An arginine near the N-terminus was the most distinctive residue of this site, ringed by hydrogen bonds from the starting antibody Fv. It belonged to the target, the HVO-2833 C-terminal domain-containing protein from Methanosarcina siciliae. All structures and binding changes described here were computed predictions, and none was checked by experiment.

Target sequence: MLIWQRGPEFLFKAENLNTDFGSDLKNKIHPTAISVFPNYGLDVITDMNYYFFSKKSPCEEEFFIHTILIDPYSPIYNSYALALVPRLGSKKILKYAIYYDIEAHVRTLLEYLDKKETSSNFVLPWNEYQELLESLV

Starting Fv: VH: QVQLVQSGAEVKKPGASVKVSCKASGYTFTQYNIHWVRQAPGQGLEWMGYINPDKGEAKYNEKFRGKATMTSDTSASTAYMELSSLRSDDTAVYYCARFIDIEGDEHYWGQGTTVTVSS VL: DIVMTQSPSTLSASVGDRVTITCKASQDILLLVAWYQQKPGKAPKLLISDNTDLASGVPSRFSGSGSGTEFTLTISSLQPDDFATYFCQQLSSDSATFGQGTKLEIK

Here is the predicted structure of the unmutated complex.
């Protein structure tokens, strides 16, 4: 199931990756989004796996962006993305937001994280976000 | 190696149009936006807009809306910028550039195309 | 659009001097500023990206600093090759706007 595409790159989801790919194609299929959250100590319950098709592996900022791209209007997926932010080694998030054409959306999310309040329907109230964070560890 | 190679210098009369090309190589053309920047003689750099070659969509600095048209041809890996209804104050060097590089901290510029508008 | 205000417009200095050039942004640009050097008849050359990241092949006497809305390019010990025009650029939005430039002249 295609989520996002630009040029030779695309983001997709599958319950199981049971397609027989050649070795060249398998080297271009990378786990991303909430599928890499266990590597950051975050436990997200899902029956879908998320993959990025590219010559290169996605960077940490792209894990954040790809999680938002699953459903940019979902308070839950936006909250999952925000949970990743303190765990990132690199903070060049806005550079990637511009590349993926979601710069205004990401600015709203980062402002929410800074001010701990929201006027937006696609983020949780701060207290509910804090409860969600506790459930992920 | 990423390269942006622009078409040659143009001399035009007022009222004419000009189409500047920017051929990209060394990367997947549809992956990045191509920006256009103007520099009038003795003046600074002025951002004009960009073309998204993947979507075929342009964004313009409002100053140049209706004056500039930015397009691309993915089969030729080439971006174009057309100026209409030329005036003498359109005389400038026009650059194409790629400013975002998510693999590194590199910006790529074309060599510039001089457009001279005189009667 | 984000407006970049660059100062000074012209700077006179001698070889060996420490010089600074300042850009102010009309809003927070989250460290997404680039600095360029331009010599007559040439395309701009990238010196610094992302506020502090020195571009490949650029001498270490060039450095960038600042945060929020105010950013500075510093040349620690001016060399003869450094007499040129310098521009800042914001990349915190898809509108890639420039400062008006600083001409660095020999005193």
């Amino acid at each position: 199931m295609l989520i996002w595409q630009r040029g030779p790159e695309f983001l997709f989801k599958a319950e199981n990756l049971n397609t027989d790919f050649g070795s060249d194609l398998k080297n271009k299929i990378h786990p991303t989004a909430i599928s890499v959250f266990p590597n950051y100590g975050l436990d997200v319950i899902t029956d879908m796996n998320y993959y990025f098709f590219s010559k290169k592996s996605p960077c940490e900022e792209e894990f954040f962006i790809h999680t938002i791209l699953i459903d940019p209007y979902s308070p839950i997926y936006n909250s999952y993305a925000l949970a990743l932010v303190p765990r990132l080694g690199s903070k060049k998030i806005l550079k990637y937001a511009i590349y993926y054409d979601i710069e205004a959306h990401v600015r709203t999310l980062l402002e929410y994280l800074d001010k701990k309040e929201t006027s937006s329907n696609f983020v949780l109230p701060w207290n509910e976000y804090q409860e969600l964070l506790e459930s992920l560890v | 190696q990423v390269q942006l190679v622009q078409s040659g210098a143009e001399v035009k009369k007022p009222g004419a149009s000009v189409k500047v090309s920017c051929k990209a190589s060394g990367y997947t053309f549809t992956q990045y936006n191509i920006h256009w920047v103007r520099q009038a003689p003795g003046q600074g750099l002025e951002w004009m807009g960009y073309i998204n070659p993947d979507k075929g969509e342009a964004k313009y600095n409002e100053k140049f809306r209706g004056k500039a048209t930015m397009t691309s041809d993915t089969s030729a890996s080439t971006a174009y910028m057309e100026l209409s209804s030329l005036r003498s104050d359109d005389t400038a060097v026009y650059y194409c550039a790629r400013f975002i590089d998510i693999e590194g901290d590199e910006h790529y510029w074309g060599q510039g195309t001089t457009v001279t508008v005189s009667s | 659009d984000i407006v970049m205000t660059q100062s000074p417009s012209t700077l006179s200095a001698s070889v060996g001097d420490r010089v600074t050039i300042t850009c102010k942004a009309s809003q927070d640009i989250l460290l997404l500023v680039a600095w360029y050097q331009q010599k007559p008849g040439k395309a701009p050359k990238l010196l610094i990206s992302d506020n502090t990241d020195l571009a490949s092949g650029v001498p270490s006497r060039f450095s960038g600093s600042g945060s929020g809305t105010e950013f500075t390019l510093t040349i620690s010990s001016l060399q003869p090759d450094d007499f040129a025009t310098y521009f800042c650029q914001q990349l915190s939005s898809d509108s890639a706007t420039f400062g008006q430039g600083t001409k660095l002249e020999i005193k």

HC and LC mark the binder's heavy and light chains, numbered sequentially rather than by an antibody scheme. Residues without a chain label belong to the target. Initially, the HC loops gathered around that arginine, R6, and around Y96 and Y99, while the LC faced K92, L94, K95 and R107.

## Variant 1: HC D101W

HC D101W put a tryptophan into CDR-H3, where the aspartate had only grazed K95. The modelled interface deteriorated sharply, and the starting Fv remained the working design. No reliable pose emerged. The indole may have been too bulky, or the lost charge may have mattered beside a lysine-rich surface.

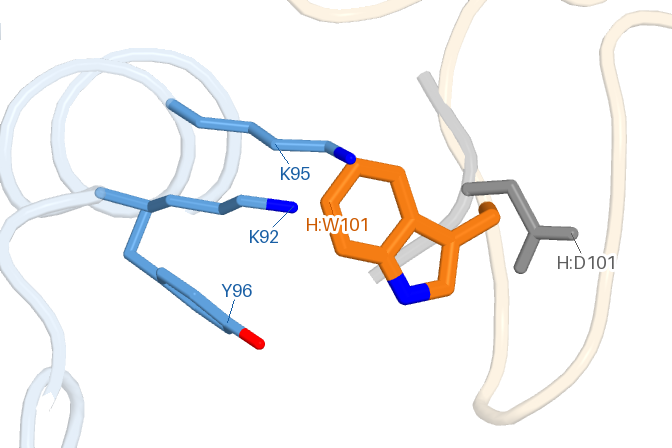
HC D101W overlaid on the earlier pose near K92, K95 and Y96, with the old side chain gray, the new one orange and target residues blue. Each close-up shows one of several predicted models, with close polar atoms joined by dashes; only those that persist from model to model count as bonds in the text.

## Variant 2: LC D28E and D50Y

LC D28E lengthened a CDR-L1 acid that brushed R107, and LC D50Y replaced a CDR-L2 acid that formed salt bridges with K92 and K95. The pair was dropped because the modelled interface deteriorated. The complex could not be placed with confidence. An aromatic ring crowding the lysines was a plausible cause, though neither substitution was tested alone.

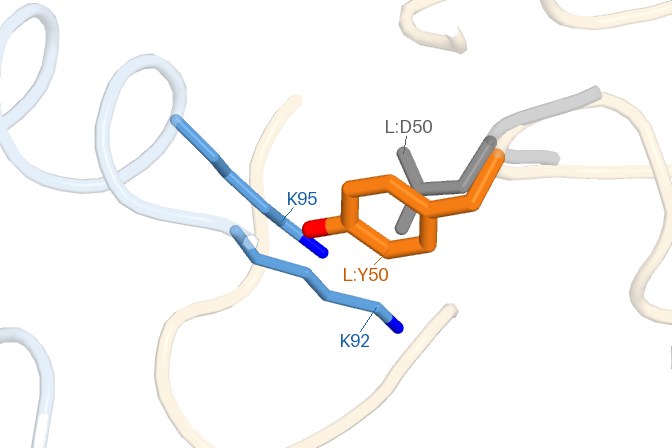
LC D50Y beside K92 and K95, overlaid on the earlier pose.

## Variant 3: HC Q31V

In CDR-H1, HC Q31 lay against Y99, hydrogen-bonded to it, and made a backbone hydrogen bond with R6. With HC Q31V, the modelled interface deteriorated badly, so the glutamine stayed. There was no dependable pose to inspect, but a short, branched valine presumably lacked both the reach and the polar group to engage Y99 in the same way.

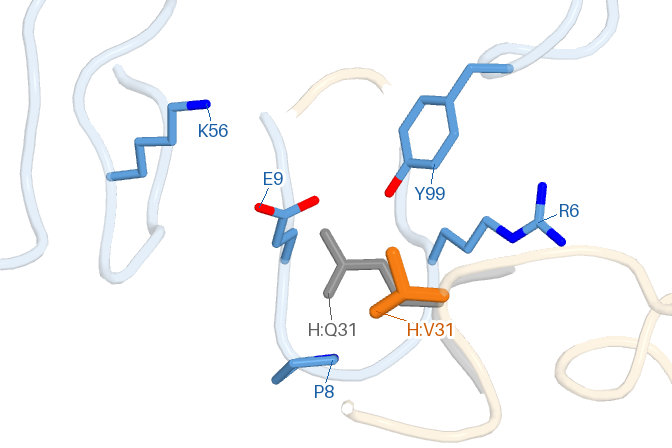
HC Q31V among R6, P8, E9, K56 and Y99.

## Variant 4: HC Q31E

HC Q31E kept the shape of the glutamine that met Y99 and R6, but turned its amide into a carboxylate. Here too the modelled interface deteriorated greatly, and the substitution was discarded. No trustworthy pose resulted. Glutamate cannot donate a side-chain hydrogen bond and may have been repelled by nearby E9. Taken with valine, this suggested that the amide itself mattered.

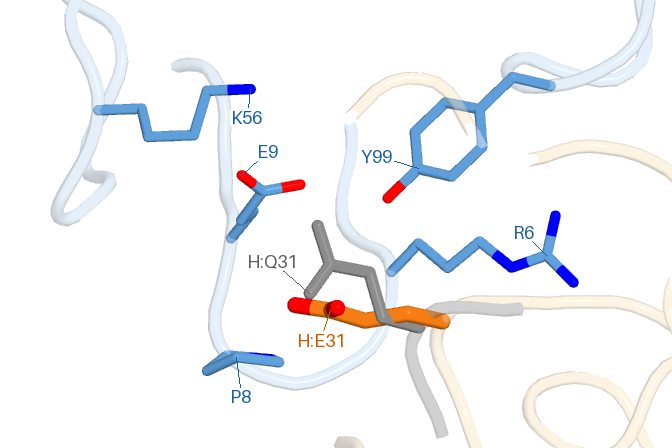
HC Q31E with R6, P8, E9, K56 and Y99.

## Variant 5: HC T30S and LC D53N

HC T30S removed a methyl group from a CDR-H1 residue with a backbone hydrogen bond to R6. LC D53N neutralized a CDR-L2 salt-bridge partner of K92. A large deterioration of the modelled interface followed, and neither was kept. The pose was uncertain, so weaker attraction to K92 and a looser CDR-H1 both remained possible explanations.

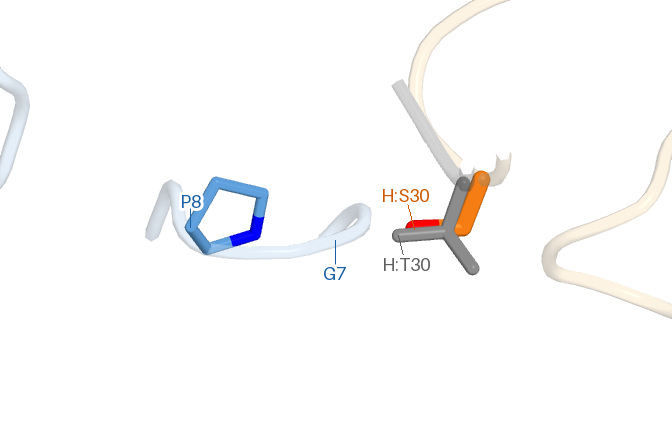
HC T30S next to G7 and P8.

## Variant 6: HC Y32F and LC A96S

HC Y32F took the hydroxyl off a CDR-H1 ring resting on Y99, while LC A96S added one to a CDR-L3 residue with no lasting target contact. The modelled interface improved, and both entered the working design.

The phenylalanine still rested on Y99, the serine stayed clear of the target, and HC Q31 gained packing against P8. CDR-H1 may have settled a little differently, but the gain could not be assigned to either substitution.

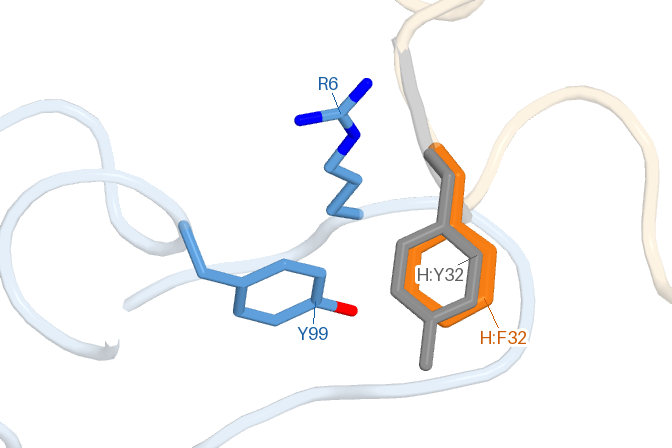
HC Y32F with R6 and Y99.

## Variant 7: HC I102P and LC L31K

HC I102P changed a CDR-H3 residue lying against Y96 and Y99, and LC L31K changed a CDR-L1 residue that just reached K91. Together they improved the modelled interface and were carried forward.

The proline kept both tyrosines and added K95, whereas the new lysine found no steady partner. HC E103 came against Y96, and LC D50 shifted its packing from K92 to K95. Proline restricts the backbone and may have steadied the loop, although its effect was not isolated.

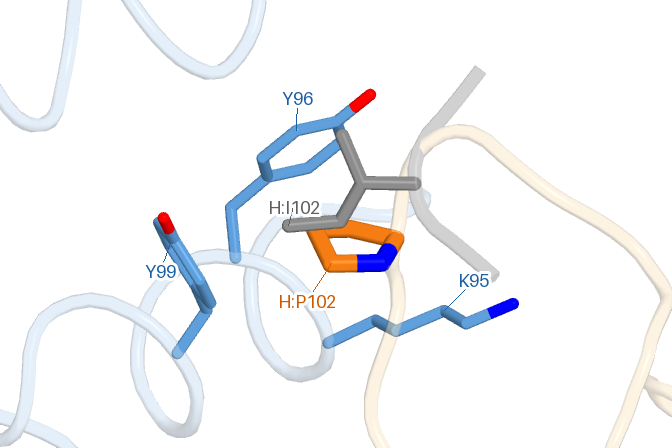
HC I102P against K95, Y96 and Y99.

## Variant 8: HC I100V and P102D

HC I100V shortened a CDR-H3 side chain in contact with I98 and Y99. HC P102D put an acid where proline had met K95, Y96 and Y99. The modelled interface deteriorated severely, leaving the working design as it was. No convincing pose was found. Thinner hydrophobic packing around Y99 could have been responsible, through either substitution or their combination.

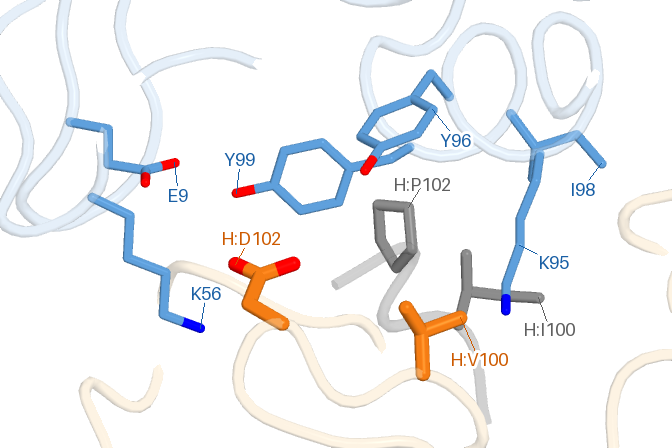
HC I100V and P102D overlaid on the earlier pose, near E9, K56, K95, Y96, I98 and Y99.

## Variant 9: LC I29K

LC I29K placed a lysine at a CDR-L1 position that had no persistent contact with the target. The modelled interface improved greatly, and this variant became the working design.

The lysine itself only skimmed R107, but LC L30 gained a backbone hydrogen bond to that arginine, and LC L32 gained packing on I98. LC D50 traded its K92 salt bridge for packing, while HC P102 lost its packing on K95 and HC E103 its packing on Y96. The benefit was probably indirect: this position often anchors CDR-L1 in the domain, so replacing it may have repositioned the neighbors.

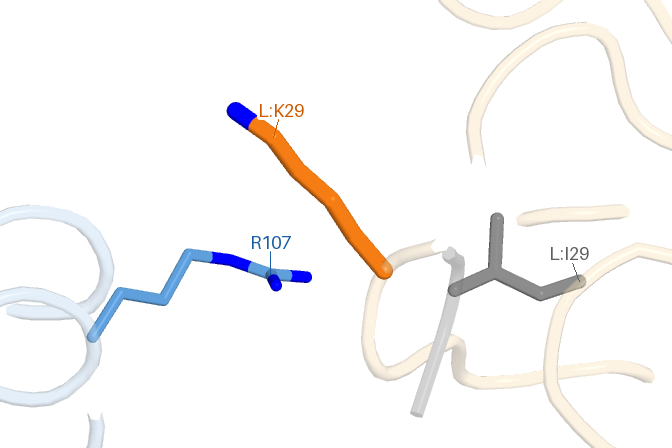
LC I29K near R107, with the old binder overlaid on the new pose.

## Variant 10: HC D54S

HC D54S replaced a CDR-H2 aspartate that leaned on R6 and hydrogen-bonded to the G7 backbone. The modelled interface was essentially unchanged, and the serine was not adopted. It made only faint contact with R6, and the salt bridge from HC E103 to K56 also disappeared. The remaining partners of R6 apparently sufficed.

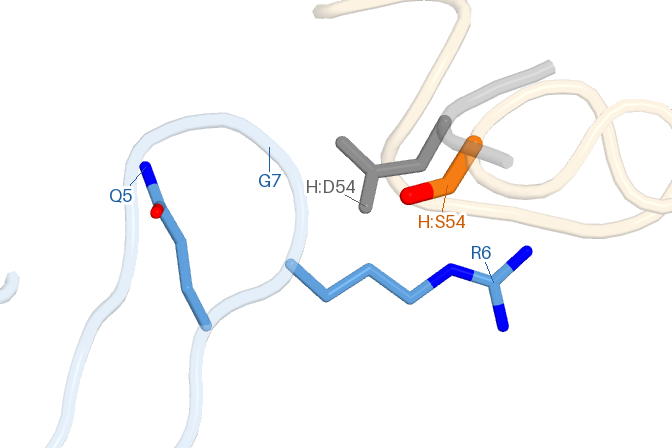
HC D54S beside Q5, R6 and G7.

## Variant 11: HC K55H

HC K55 in CDR-H2 had begun with a salt bridge to the target's D101, but by now hardly reached it. HC K55H left the modelled interface about level, and the lysine was retained. Histidine made no stable contact, which suggested that this position had little left to lose.

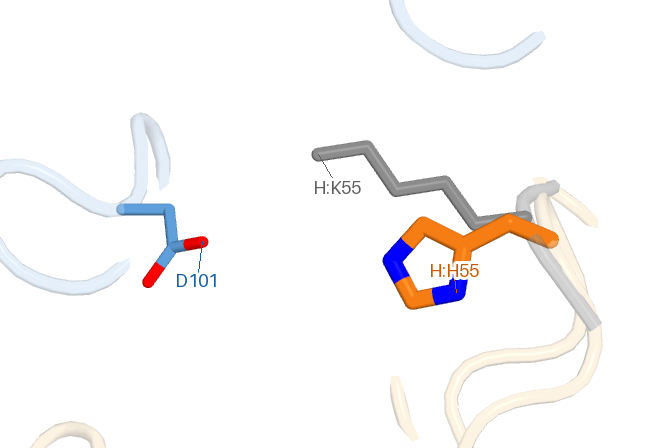
HC K55H near the target's D101.

## Variant 12: HC F32L and LC K31L

HC F32L exchanged the ring on Y99 for an aliphatic side chain, and LC K31L restored leucine where lysine had lightly touched L94. The modelled interface held steady, and neither was carried forward.

Each leucine kept its predecessor's contact. LC K29 packed against the like-charged R107, and HC E103 lost its salt bridge to K56. It appeared that HC position 32 did not require an aromatic ring, nor LC position 31 a charge.

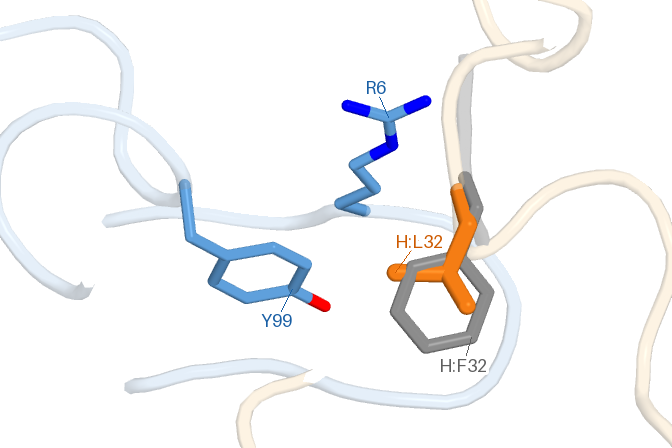
HC F32L with R6 and Y99.

## Variant 13: HC N52D

HC N52D put a charge on a CDR-H2 residue that hydrogen-bonded to R6. No real change showed in the modelled interface, so the asparagine stayed. The aspartate formed a salt bridge with R6, but HC T30 lost its backbone hydrogen bond to the same arginine. The gain and loss may have cancelled.

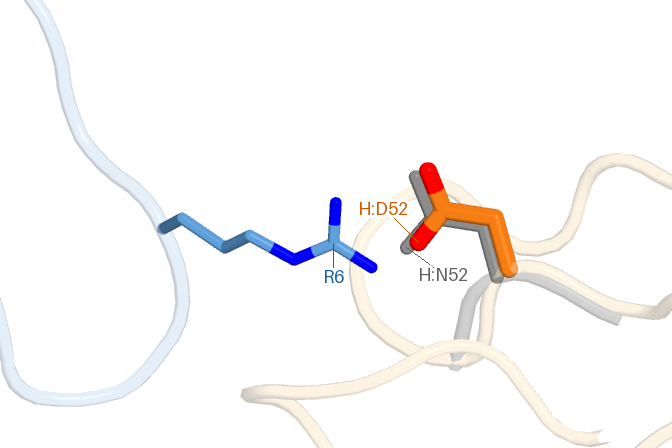
HC N52D facing R6.

## Variant 14: HC P102D

HC P102D, now on its own, replaced a proline that sat against Y96 and Y99 and made a backbone hydrogen bond to Y96. The modelled interface neither improved nor deteriorated appreciably, and the working design kept proline.

The aspartate made a backbone hydrogen bond to K56 and lay near the like-charged E9, while HC E103 lost its K56 salt bridge. These contacts did not explain the tolerance well. The result cast suspicion on HC I100V in variant 8, although LC I29K had been added in between.

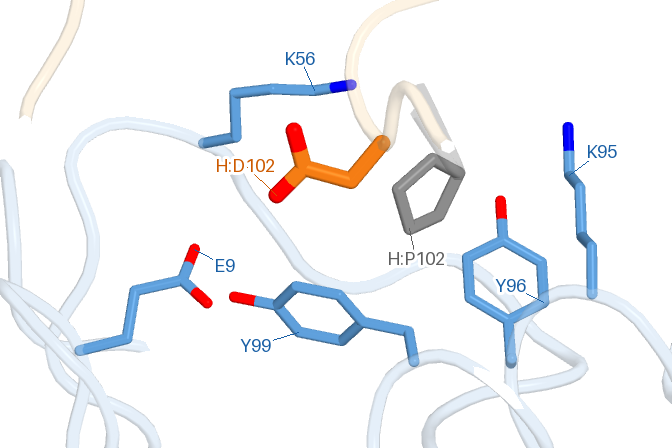
HC P102D among E9, K56, K95, Y96 and Y99.

## Variant 15: LC D50S

LC D50S removed an acid that rested on K92 and paired with K95. The modelled interface stayed much the same, and the substitution was left out. Serine scarcely reached K95, so that salt bridge seemed dispensable here. In hindsight, variant 2 may have suffered from tyrosine's bulk or from LC D28E, though its background differed.

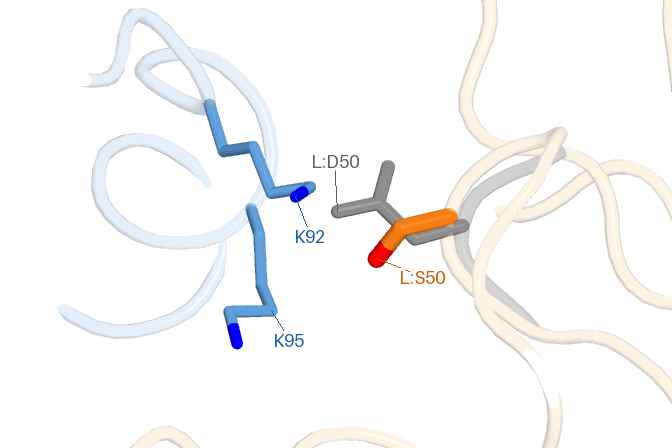
LC D50S beside K92 and K95.

## Variant 16: HC F32Y and LC T52D

HC F32Y returned the hydroxyl to the ring on Y99, and LC T52D added an acid at a CDR-L2 position in marginal contact with K92. The net effect on the modelled interface was negligible, and neither was retained.

The tyrosine still met Y99, and the aspartate formed a salt bridge with K91. LC L32 and LC D50 also engaged K91, and LC L30 reached S90. In exchange, LC L32 left I98, LC D50 stopped packing on K92, and LC D53 lost its K92 salt bridge. The LC seemed to have swapped one set of contacts for a comparable one.

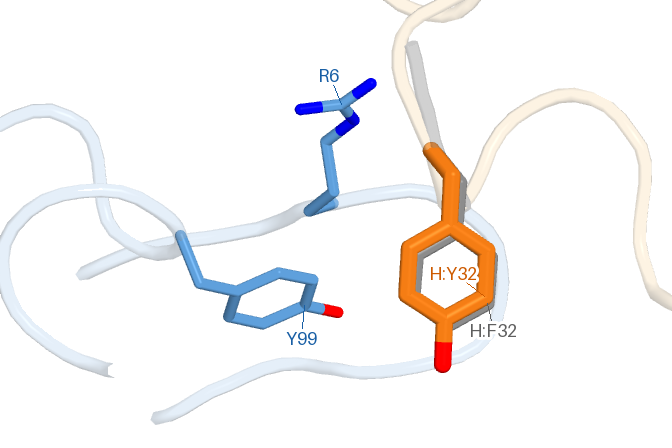
HC F32Y with R6 and Y99.

## Variant 17: LC L32P and S92R

LC L32P replaced a CDR-L1 leucine lying against K95 and I98. LC S92R enlarged a CDR-L3 serine that brushed I98 and the target's E103. The modelled interface deteriorated steeply, and both were rejected.

The proline kept only I98. The arginine formed a salt bridge with the target's E103 but sat near R107, as did LC K31. LC S93 lost its packing on E103 and LC D50 its packing on K92, although HC D101 and HC G104 gained backbone hydrogen bonds to K95. A distorted CDR-L1, charge repulsion, or both could have outweighed the new bonds.

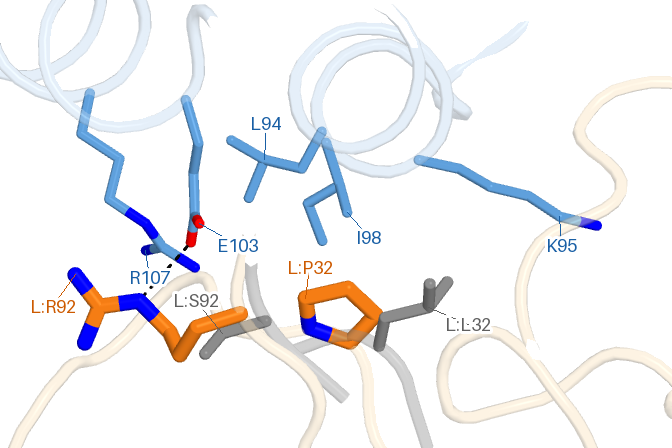
LC L32P and S92R among the target's L94, K95, I98, E103 and R107.

## What the predictions favored

The best design was variant 9, which carried HC Y32F and I102P with LC I29K, L31K and A96S. Its interface was modelled with confidence and was greatly improved over the start.

Final Fv: VH: QVQLVQSGAEVKKPGASVKVSCKASGYTFTQFNIHWVRQAPGQGLEWMGYINPDKGEAKYNEKFRGKATMTSDTSASTAYMELSSLRSDDTAVYYCARFIDPEGDEHYWGQGTTVTVSS VL: DIVMTQSPSTLSASVGDRVTITCKASQDKLKLVAWYQQKPGKAPKLLISDNTDLASGVPSRFSGSGSGTEFTLTISSLQPDDFATYFCQQLSSDSSTFGQGTKLEIK

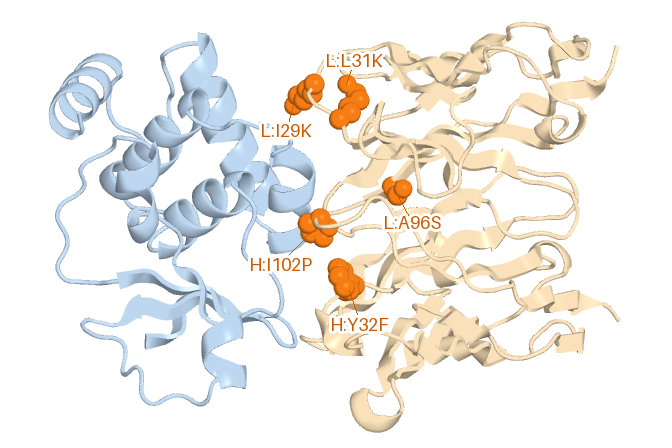
The final complex, with the target pale blue, the binder pale orange and side chains that differ from the start as orange spheres.

Around R6, the predictions favored polar partners: backbone hydrogen bonds from HC T30 and Q31, with side-chain bonds from HC N33 and N52. Glutamine at HC 31 was the clearest single preference, its amide bonding to E9 and Y99.

Across L94, Y96, I98 and Y99, they favored nonpolar packing from HC F32, I100 and P102 and from LC L30 and L32, although HC 32 and 102 tolerated alternatives. Lysine at LC 29 gave the largest gain, probably through loop placement. At the rim, LC D50, LC D53 and HC E103 paired with K95, K92 and K56 respectively, and LC S93 hydrogen-bonded to the target's E103. Individual salt bridges often came and went with little predicted effect.

The predictions argued against valine or glutamate at HC 31 and tryptophan at HC 101. Less certainly, because the evidence came from pairs, they also disfavored trimming HC I100, combining HC T30S with LC D53N, combining LC D28E with LC D50Y, and placing proline at LC 32 together with an arginine at LC 92, next to R107.